The binder covers a largely helical surface on a DUF2007 domain-containing protein from Hyphomicrobiales. An acid-rich stretch lies beside a short loop and exposed aromatic and aliphatic side chains.

Target sequence: MEIIARVPDATLARSLIVALRAYGFHPEDAQDGGLPGITDPIFGRGVPIRVPEEEAEDCRVLAAELLKEMQAR

The starting binder is a nanobody, numbered sequentially along its chain: QVQLVESGGGLVRPGGSLRLSCAASGSIFDFLIMGWYRQAPGKQRELVARIFIAGTTNYADSVKGRFTISRDNAKNAVYLQMNSLKPEDTAVYYCNAQSRSNLSLEYWGQGTQVTVSS

Predicted complex (target, then binder):
Amino acid sequence: MEIIARVPDATLARSLIVALRAYGFHPEDAQDGGLPGITDPIFGRGVPIRVPEEEAEDCRVLAAELLKEMQAR
Amino acid sequence: QVQLVESGGGLVRPGGSLRLSCAASGSIFDFLIMGWYRQAPGKQRELVARIFIAGTTNYADSVKGRFTISRDNAKNAVYLQMNSLKPEDTAVYYCNAQSRSNLSLEYWGQGTQVTVSS
Repeated sequence: MEIIARVPDATLARSLIVALRAYGFHPEDAQDGGLPGITDPIFGRGVPIRVPEEEAEDCRVLAAELLKEMQAR
Repeated sequence: QVQLVESGGGLVRPGGSLRLSCAASGSIFDFLIMGWYRQAPGKQRELVARIFIAGTTNYADSVKGRFTISRDNAKNAVYLQMNSLKPEDTAVYYCNAQSRSNLSLEYWGQGTQVTVSS
């Protein structure tokens, strides 16, 4: 798994994951699947979005373009 | 402006092979995603295969293992190698491209007929 984006909040992270899955990529869920506080937008660098390594290069480019569209509103 | 021109369609018997080509009149580096869709009479257009700028591919379940999408950046072209063709693969095949800088901006080719029949 490789981190391909960091987003400022969990709602945006979930929306991005749904969009990436619609394009056929396999991002992990953006939830706190591990220990509480491991991913913390207040104290960290935002919510990380992870994908398999073999998808990472294209998924990083796609995520950047999707985020532009989502945040332009 | 950008034009996409498909070629390589035709009539083939079941089990046969065809290779579709899609030539772009502009730079294919302007596109994040290029792909092939098909539409049979009376059916909705469906995704067949897509390829992203760095080479990631995605296939419809119905064609996995039989079709291979590829791109040739030097020739400004995208290809669909179709093996083990079946009658249900009969459709008009369309080349599609989505802009790198605006995902809502799409371009479509004219379509090429593929017919798989005894």

Its CDR2 lies against the target's Tyr23, Phe25, Glu57 and Asp58, while CDR1 reaches Tyr23, Val61 and Leu62, and CDR3 meets Leu62, Glu65 and Leu66. All structures and binding effects here are computed, not measured. Each candidate is built on the best design so far, called the reference. Edited residues always belong to the nanobody.

## Aspartate at 103

Does predicted binding go up, down or stay flat after Leu103Asp? Down, sharply. In CDR3, Leu103 rests against the target's Leu62, Glu65 and Leu66, whereas the candidate cannot be placed reliably. A carboxylate probably suits neither the greasy leucines nor the like-charged glutamate.

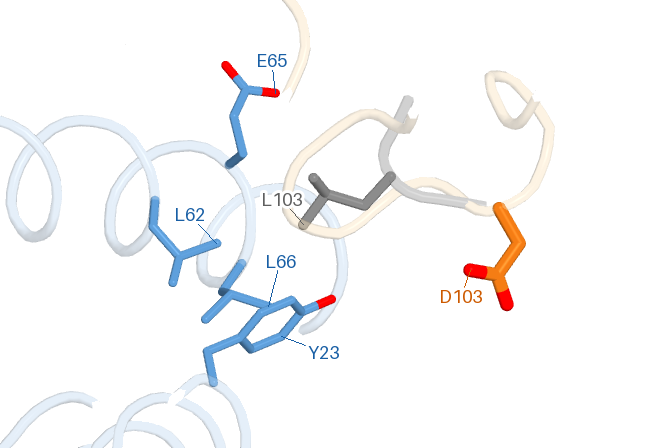
Leu103Asp laid onto the reference pose near target Tyr23, Leu62, Glu65 and Leu66, with the old side chain gray, the new orange and target residues blue. Here and below, any dashes link polar atoms that lie close in one sampled model; some don't hold up in repeat predictions, and the text doesn't count them.

## Positions 32, 52 and 53

If only predicted improvements count, does Leu32Arg + Phe52Tyr + Ile53Lys qualify? No; modelled binding falls steeply, leaving no trustworthy pose. In the reference, Leu32 covers the target's Val61 and Leu62, Phe52 meets Tyr23, Phe25 and Asp58, and Ile53's backbone hydrogen-bonds to Asp58. Polar groups may disturb the hydrophobic contacts, but no single edit can be blamed.

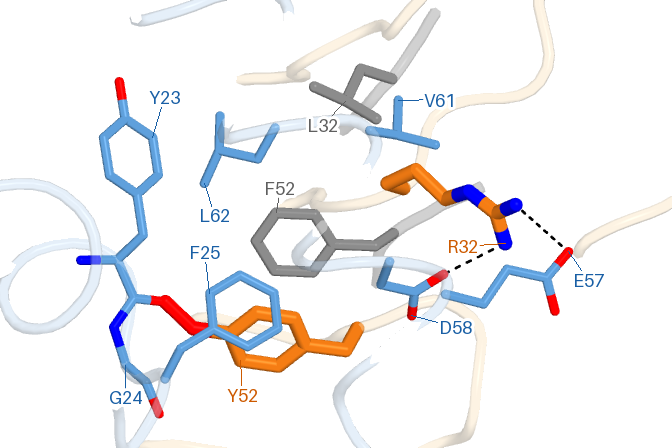
Phe52Tyr and Leu32Arg amid target residues including Tyr23, Phe25, Val61 and Leu62.

## Positions 32, 102 and 103

Suppose we introduce Leu32Val + Asn102Thr + Leu103Gly: what happens? Predicted binding stays about level. Val32 keeps the target's Val61 but loses Leu62, Thr102 gives up a faint touch on Glu69, and Gly103 abandons the leucine's packing, only grazing Glu69. Meanwhile, the binder's Arg100 settles against Glu65 and its Ser104 hydrogen-bonds to Glu69, perhaps compensating. The reference stands.

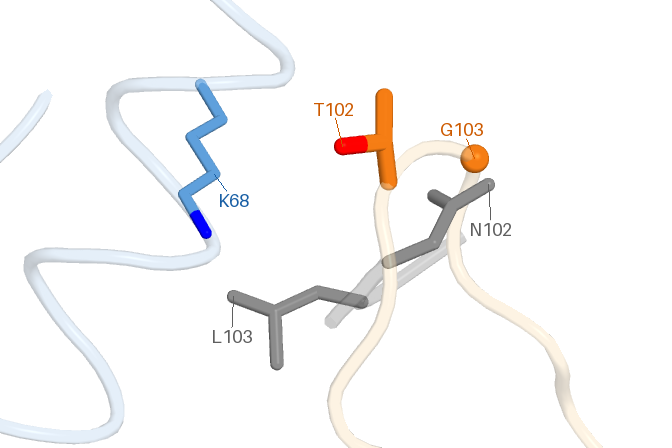
Leu103Gly and Asn102Thr near target Lys68, with the old binder laid onto the new pose.

## Tyrosine at 56

Up, down or flat after Thr56Tyr? Predicted binding goes up. This CDR2 position still lies against the target's Phe25 and Asp58 and keeps its backbone bond to Asp58. Threonine's additional bond to Asp58 disappears, but tyrosine packs against Glu55 and hydrogen-bonds to both Glu55 and the Gly24 backbone. The larger ring seems to bridge loop and helix better, and the candidate becomes the reference.

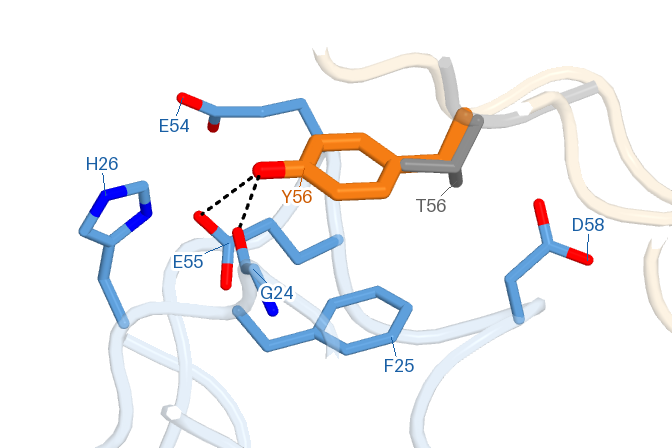
Thr56Tyr beside target Gly24, Phe25, Glu55 and Asp58.

## Lysine at 53

Does Ile53Lys earn a place as a predicted improvement? It does; computed binding rises, and the edit is carried forward. Both residues hydrogen-bond through their backbone to the target's Asp58, so the contacts do not explain the gain. A positive charge near an acidic surface might help, though no salt bridge appears.

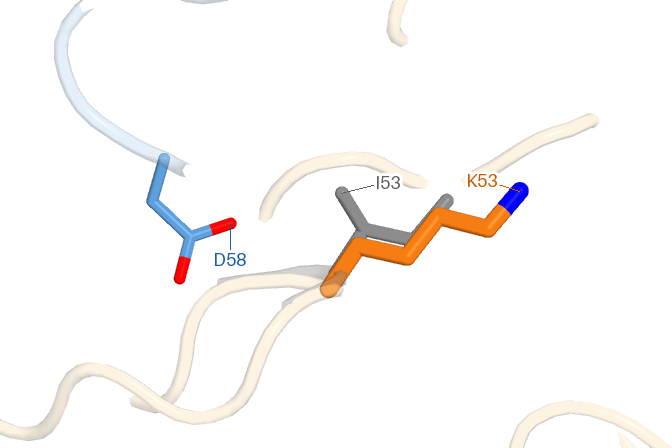
Ile53Lys beside target Asp58.

## Arginine at 56

What happens if we introduce Tyr56Arg? Predicted binding decreases greatly. Arginine keeps the packing and the backbone bond to the target's Asp58, and forms a salt bridge with Glu55. However, the bond to Gly24 goes, as does the one from the binder's Arg50 to the Tyr23 backbone. Pairing charges apparently cannot replace the ring's fit against the loop.

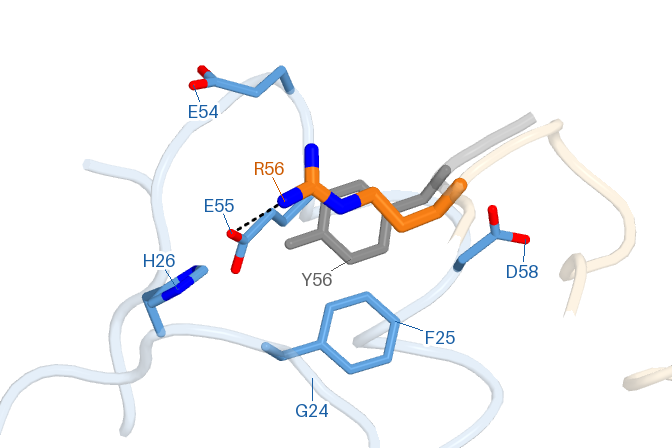
Tyr56Arg beside target Gly24, Phe25, Glu55 and Asp58.

## Valine at 98

Which way does predicted binding move after Gln98Val? It is essentially flat, and the reference stays. Gln98 in CDR3 only brushes the target's Tyr23, and valine makes no lasting contact. Arg50 again loses its bond to Tyr23, suggesting that this loss alone does not explain the previous candidate's drop.

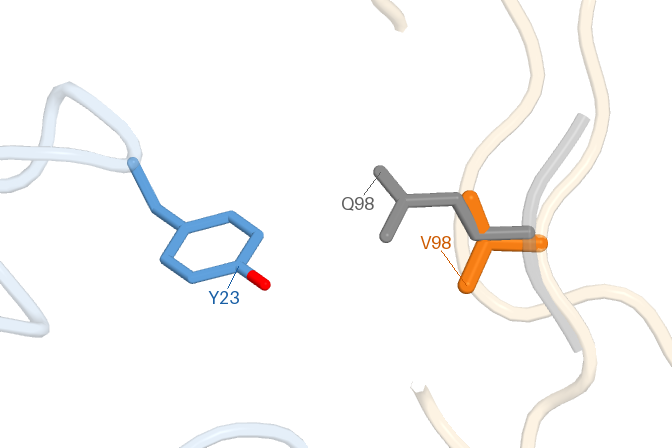
Gln98Val near target Tyr23.

## Positions 55, 58 and 101

Would Gly55Ser + Asn58Thr + Ser101Ile pass as a predicted improvement? No; modelled binding drops heavily. Ser55 preserves the backbone bond to the target's Asp58. The binder's Asn58 hydrogen-bonds to the Gly24 backbone, whereas threonine merely rests there, and Ile101 loses serine's light touch on Glu65. The missing bond or strain from replacing glycine could matter, but the edits are not separated.

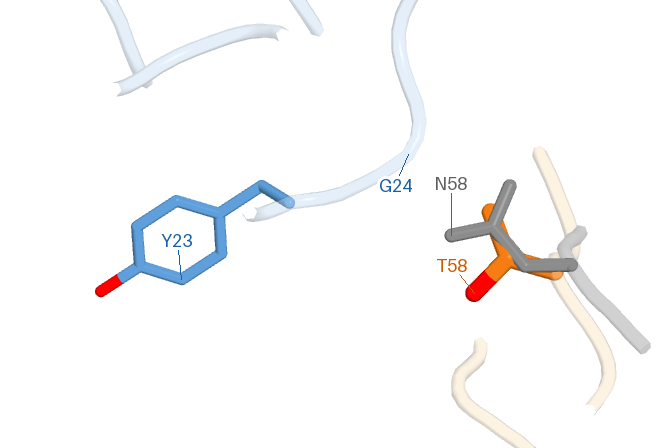
Asn58Thr beside target Tyr23 and Gly24.

## Leucine at 52

If Phe52Leu goes in, what follows? Predicted binding decreases a great deal. Leucine still meets the target's Phe25 and Asp58 and adds Leu62, but lets go of Tyr23. A new hydrogen bond from the binder's Gln98 to Tyr23 does not rescue it. This site seems to need a broad aromatic ring, beyond simple hydrophobicity.

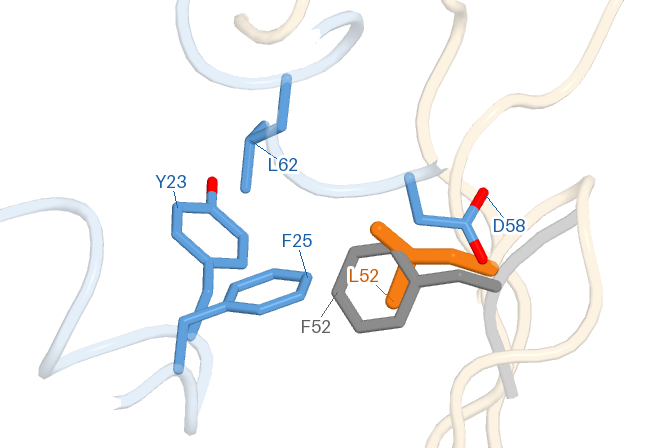
Phe52Leu among target Tyr23, Phe25, Asp58 and Leu62.

## Positions 29, 98 and 99

Up, down or flat after Phe29Ser + Gln98Val + Ser99Asp? Up, by prediction, and all three edits join the reference. Position 29 in CDR1 and position 99 in CDR3 make no stable target contact before or after, and Val98 drops a faint one with Tyr23. The contacts offer no explanation. Since Gln98Val alone is neutral, the other edits or the combination may act indirectly, perhaps through loop shape.

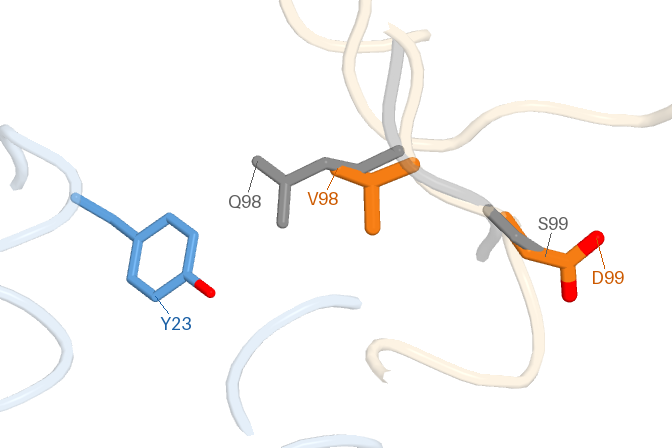
Gln98Val and Ser99Asp near target Tyr23.

## Positions 52, 56 and 100

Does Phe52Arg + Tyr56Gln + Arg100Ser qualify as a predicted gain? It does not; computed binding plunges, and no dependable pose emerges. The edits remove both rings lying against the target's Phe25 and Asp58, along with the arginine that rests on Val61. Losing the aromatics is a plausible cause, though each edit's share is unknown.

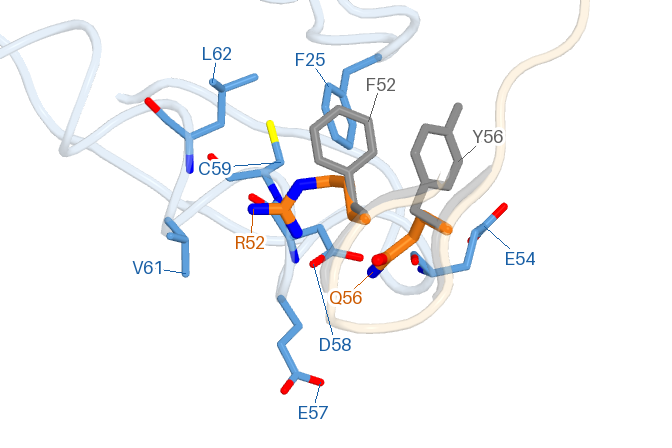
Phe52Arg and Tyr56Gln laid onto the reference pose near target Phe25, Asp58, Val61 and Leu62.

## Glutamine at 103

Suppose we introduce Leu103Gln: how does binding respond? It is predicted to fall sharply. Leu103 now spans the target's Leu62, Glu65, Leu66 and Glu69, while glutamine retains only Leu62. Even an uncharged polar group appears poorly suited to this patch.

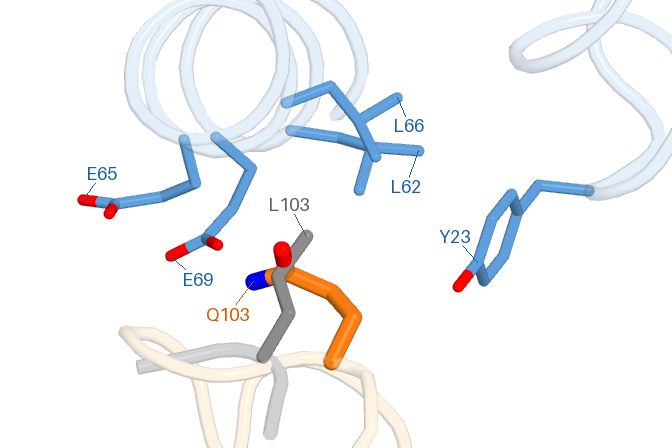
Leu103Gln beside target Leu62, Glu65, Leu66 and Glu69.

## Valine at 52

Does predicted binding rise, fall or hold after Phe52Val? It falls a long way, and the candidate has no reliable placement. Short, branched valine probably cannot fill the space that phenylalanine occupies among the target's Tyr23, Phe25 and Asp58, echoing the leucine result.

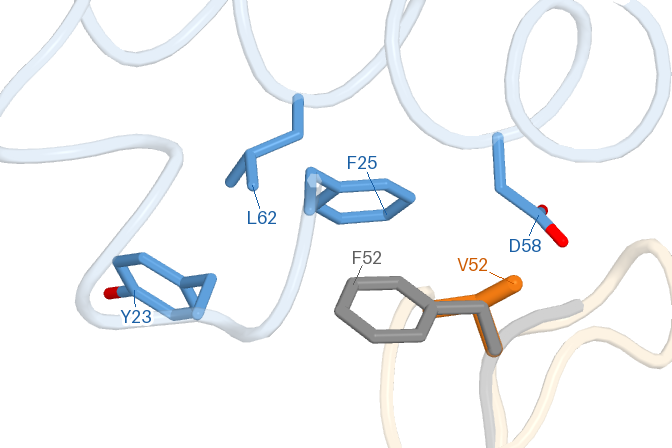
Phe52Val laid onto the reference pose among target Tyr23, Phe25, Asp58 and Leu62.

## Tyrosine at 103

Counting only predicted gains, does Leu103Tyr make the cut? No; modelled binding is far weaker. Tyrosine keeps the target's Glu65, Leu66 and Glu69 but loses Leu62. Its rigid ring may fit poorly here. Given the earlier glycine combination, an ill-matched side chain may cost more than having none.

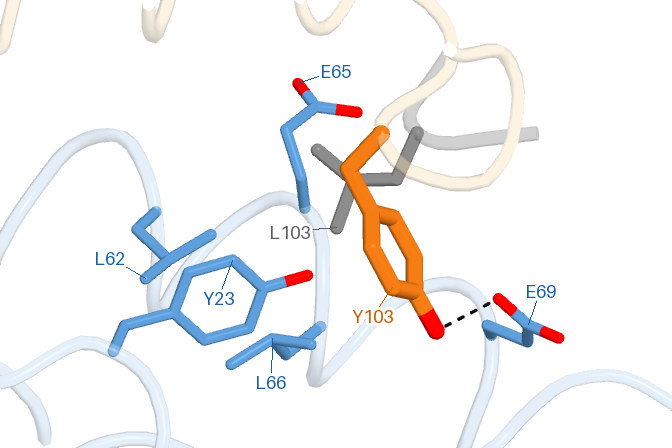
Leu103Tyr beside target Leu62, Glu65, Leu66 and Glu69.

## Isoleucine at 53

What happens when Lys53Ile restores the original residue? Predicted binding barely moves, so lysine stays. The backbone bond to the target's Asp58 persists with either side chain. Lysine's earlier advantage may therefore depend on the surrounding sequence, or be less secure than it first appears.

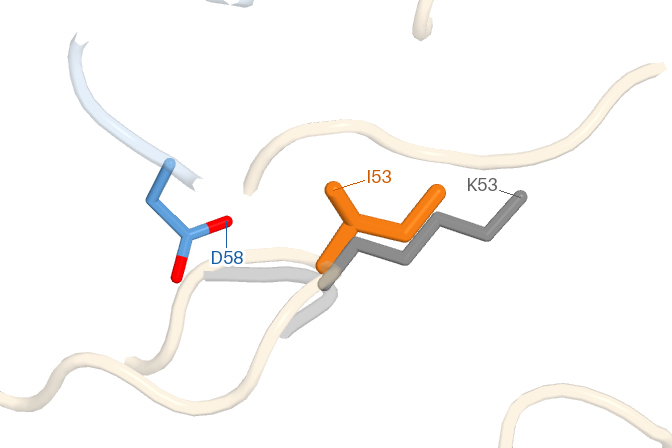
Lys53Ile beside target Asp58.

## Positions 33, 56 and 101

Up, down or flat after Ile33Leu + Tyr56Thr + Ser101Glu? Predicted binding goes down. Leu33 in CDR1 keeps isoleucine's contact with the target's Tyr23. Thr56 regains its extra bond to Asp58 but loses Gly24 and Glu55. Glu101 only skims Glu65 and Lys68, where serine's backbone hydrogen-bonds to Lys68. The decline fits tyrosine's earlier benefit, although the other edits may contribute.

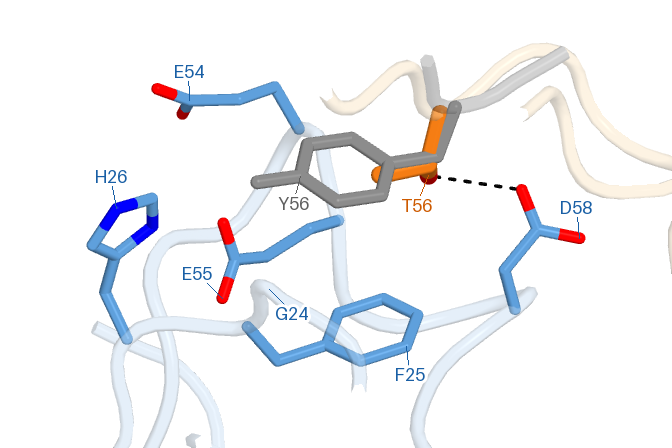
Tyr56Thr beside target Gly24, Phe25, Glu55 and Asp58.

## What the target asks of a binder

The best design carries Phe29Ser + Ile53Lys + Thr56Tyr + Gln98Val + Ser99Asp. Its predicted binding is far better than the start's, with moderate confidence in the modelled interface.

Final sequence: QVQLVESGGGLVRPGGSLRLSCAASGSISDFLIMGWYRQAPGKQRELVARIFKAGYTNYADSVKGRFTISRDNAKNAVYLQMNSLKPEDTAVYYCNAVDRSNLSLEYWGQGTQVTVSS

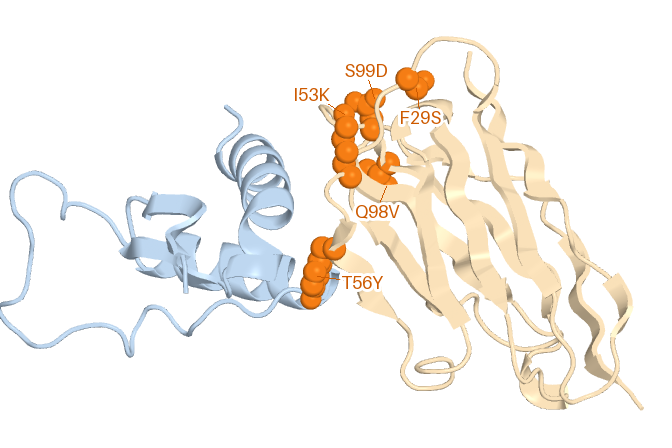
The final complex, with the target pale blue, the binder pale orange and side chains that differ from the start as orange spheres.

The predictions favor an aromatic pair in CDR2: Phe52 against the target's Tyr23 and Phe25, and Tyr56 reaching Gly24, Phe25 and Glu55. The backbone of binder positions 53 to 56 grips the target's Asp58, with either lysine or isoleucine acceptable at 53. Leucine is the preferred side chain at 103, against the target's Leu62 and Leu66, although glycine is tolerated alongside other edits. The binder's Leu32 and Ile33 add hydrophobic contacts whose individual worth is untested.

The predictions argue against smaller aliphatic residues at 52, arginine at 56, and aspartate, glutamine or tyrosine at 103. Acidic as this surface is, they favor close-fitting side chains and backbone hydrogen bonds over trading a well-packed ring for a salt bridge.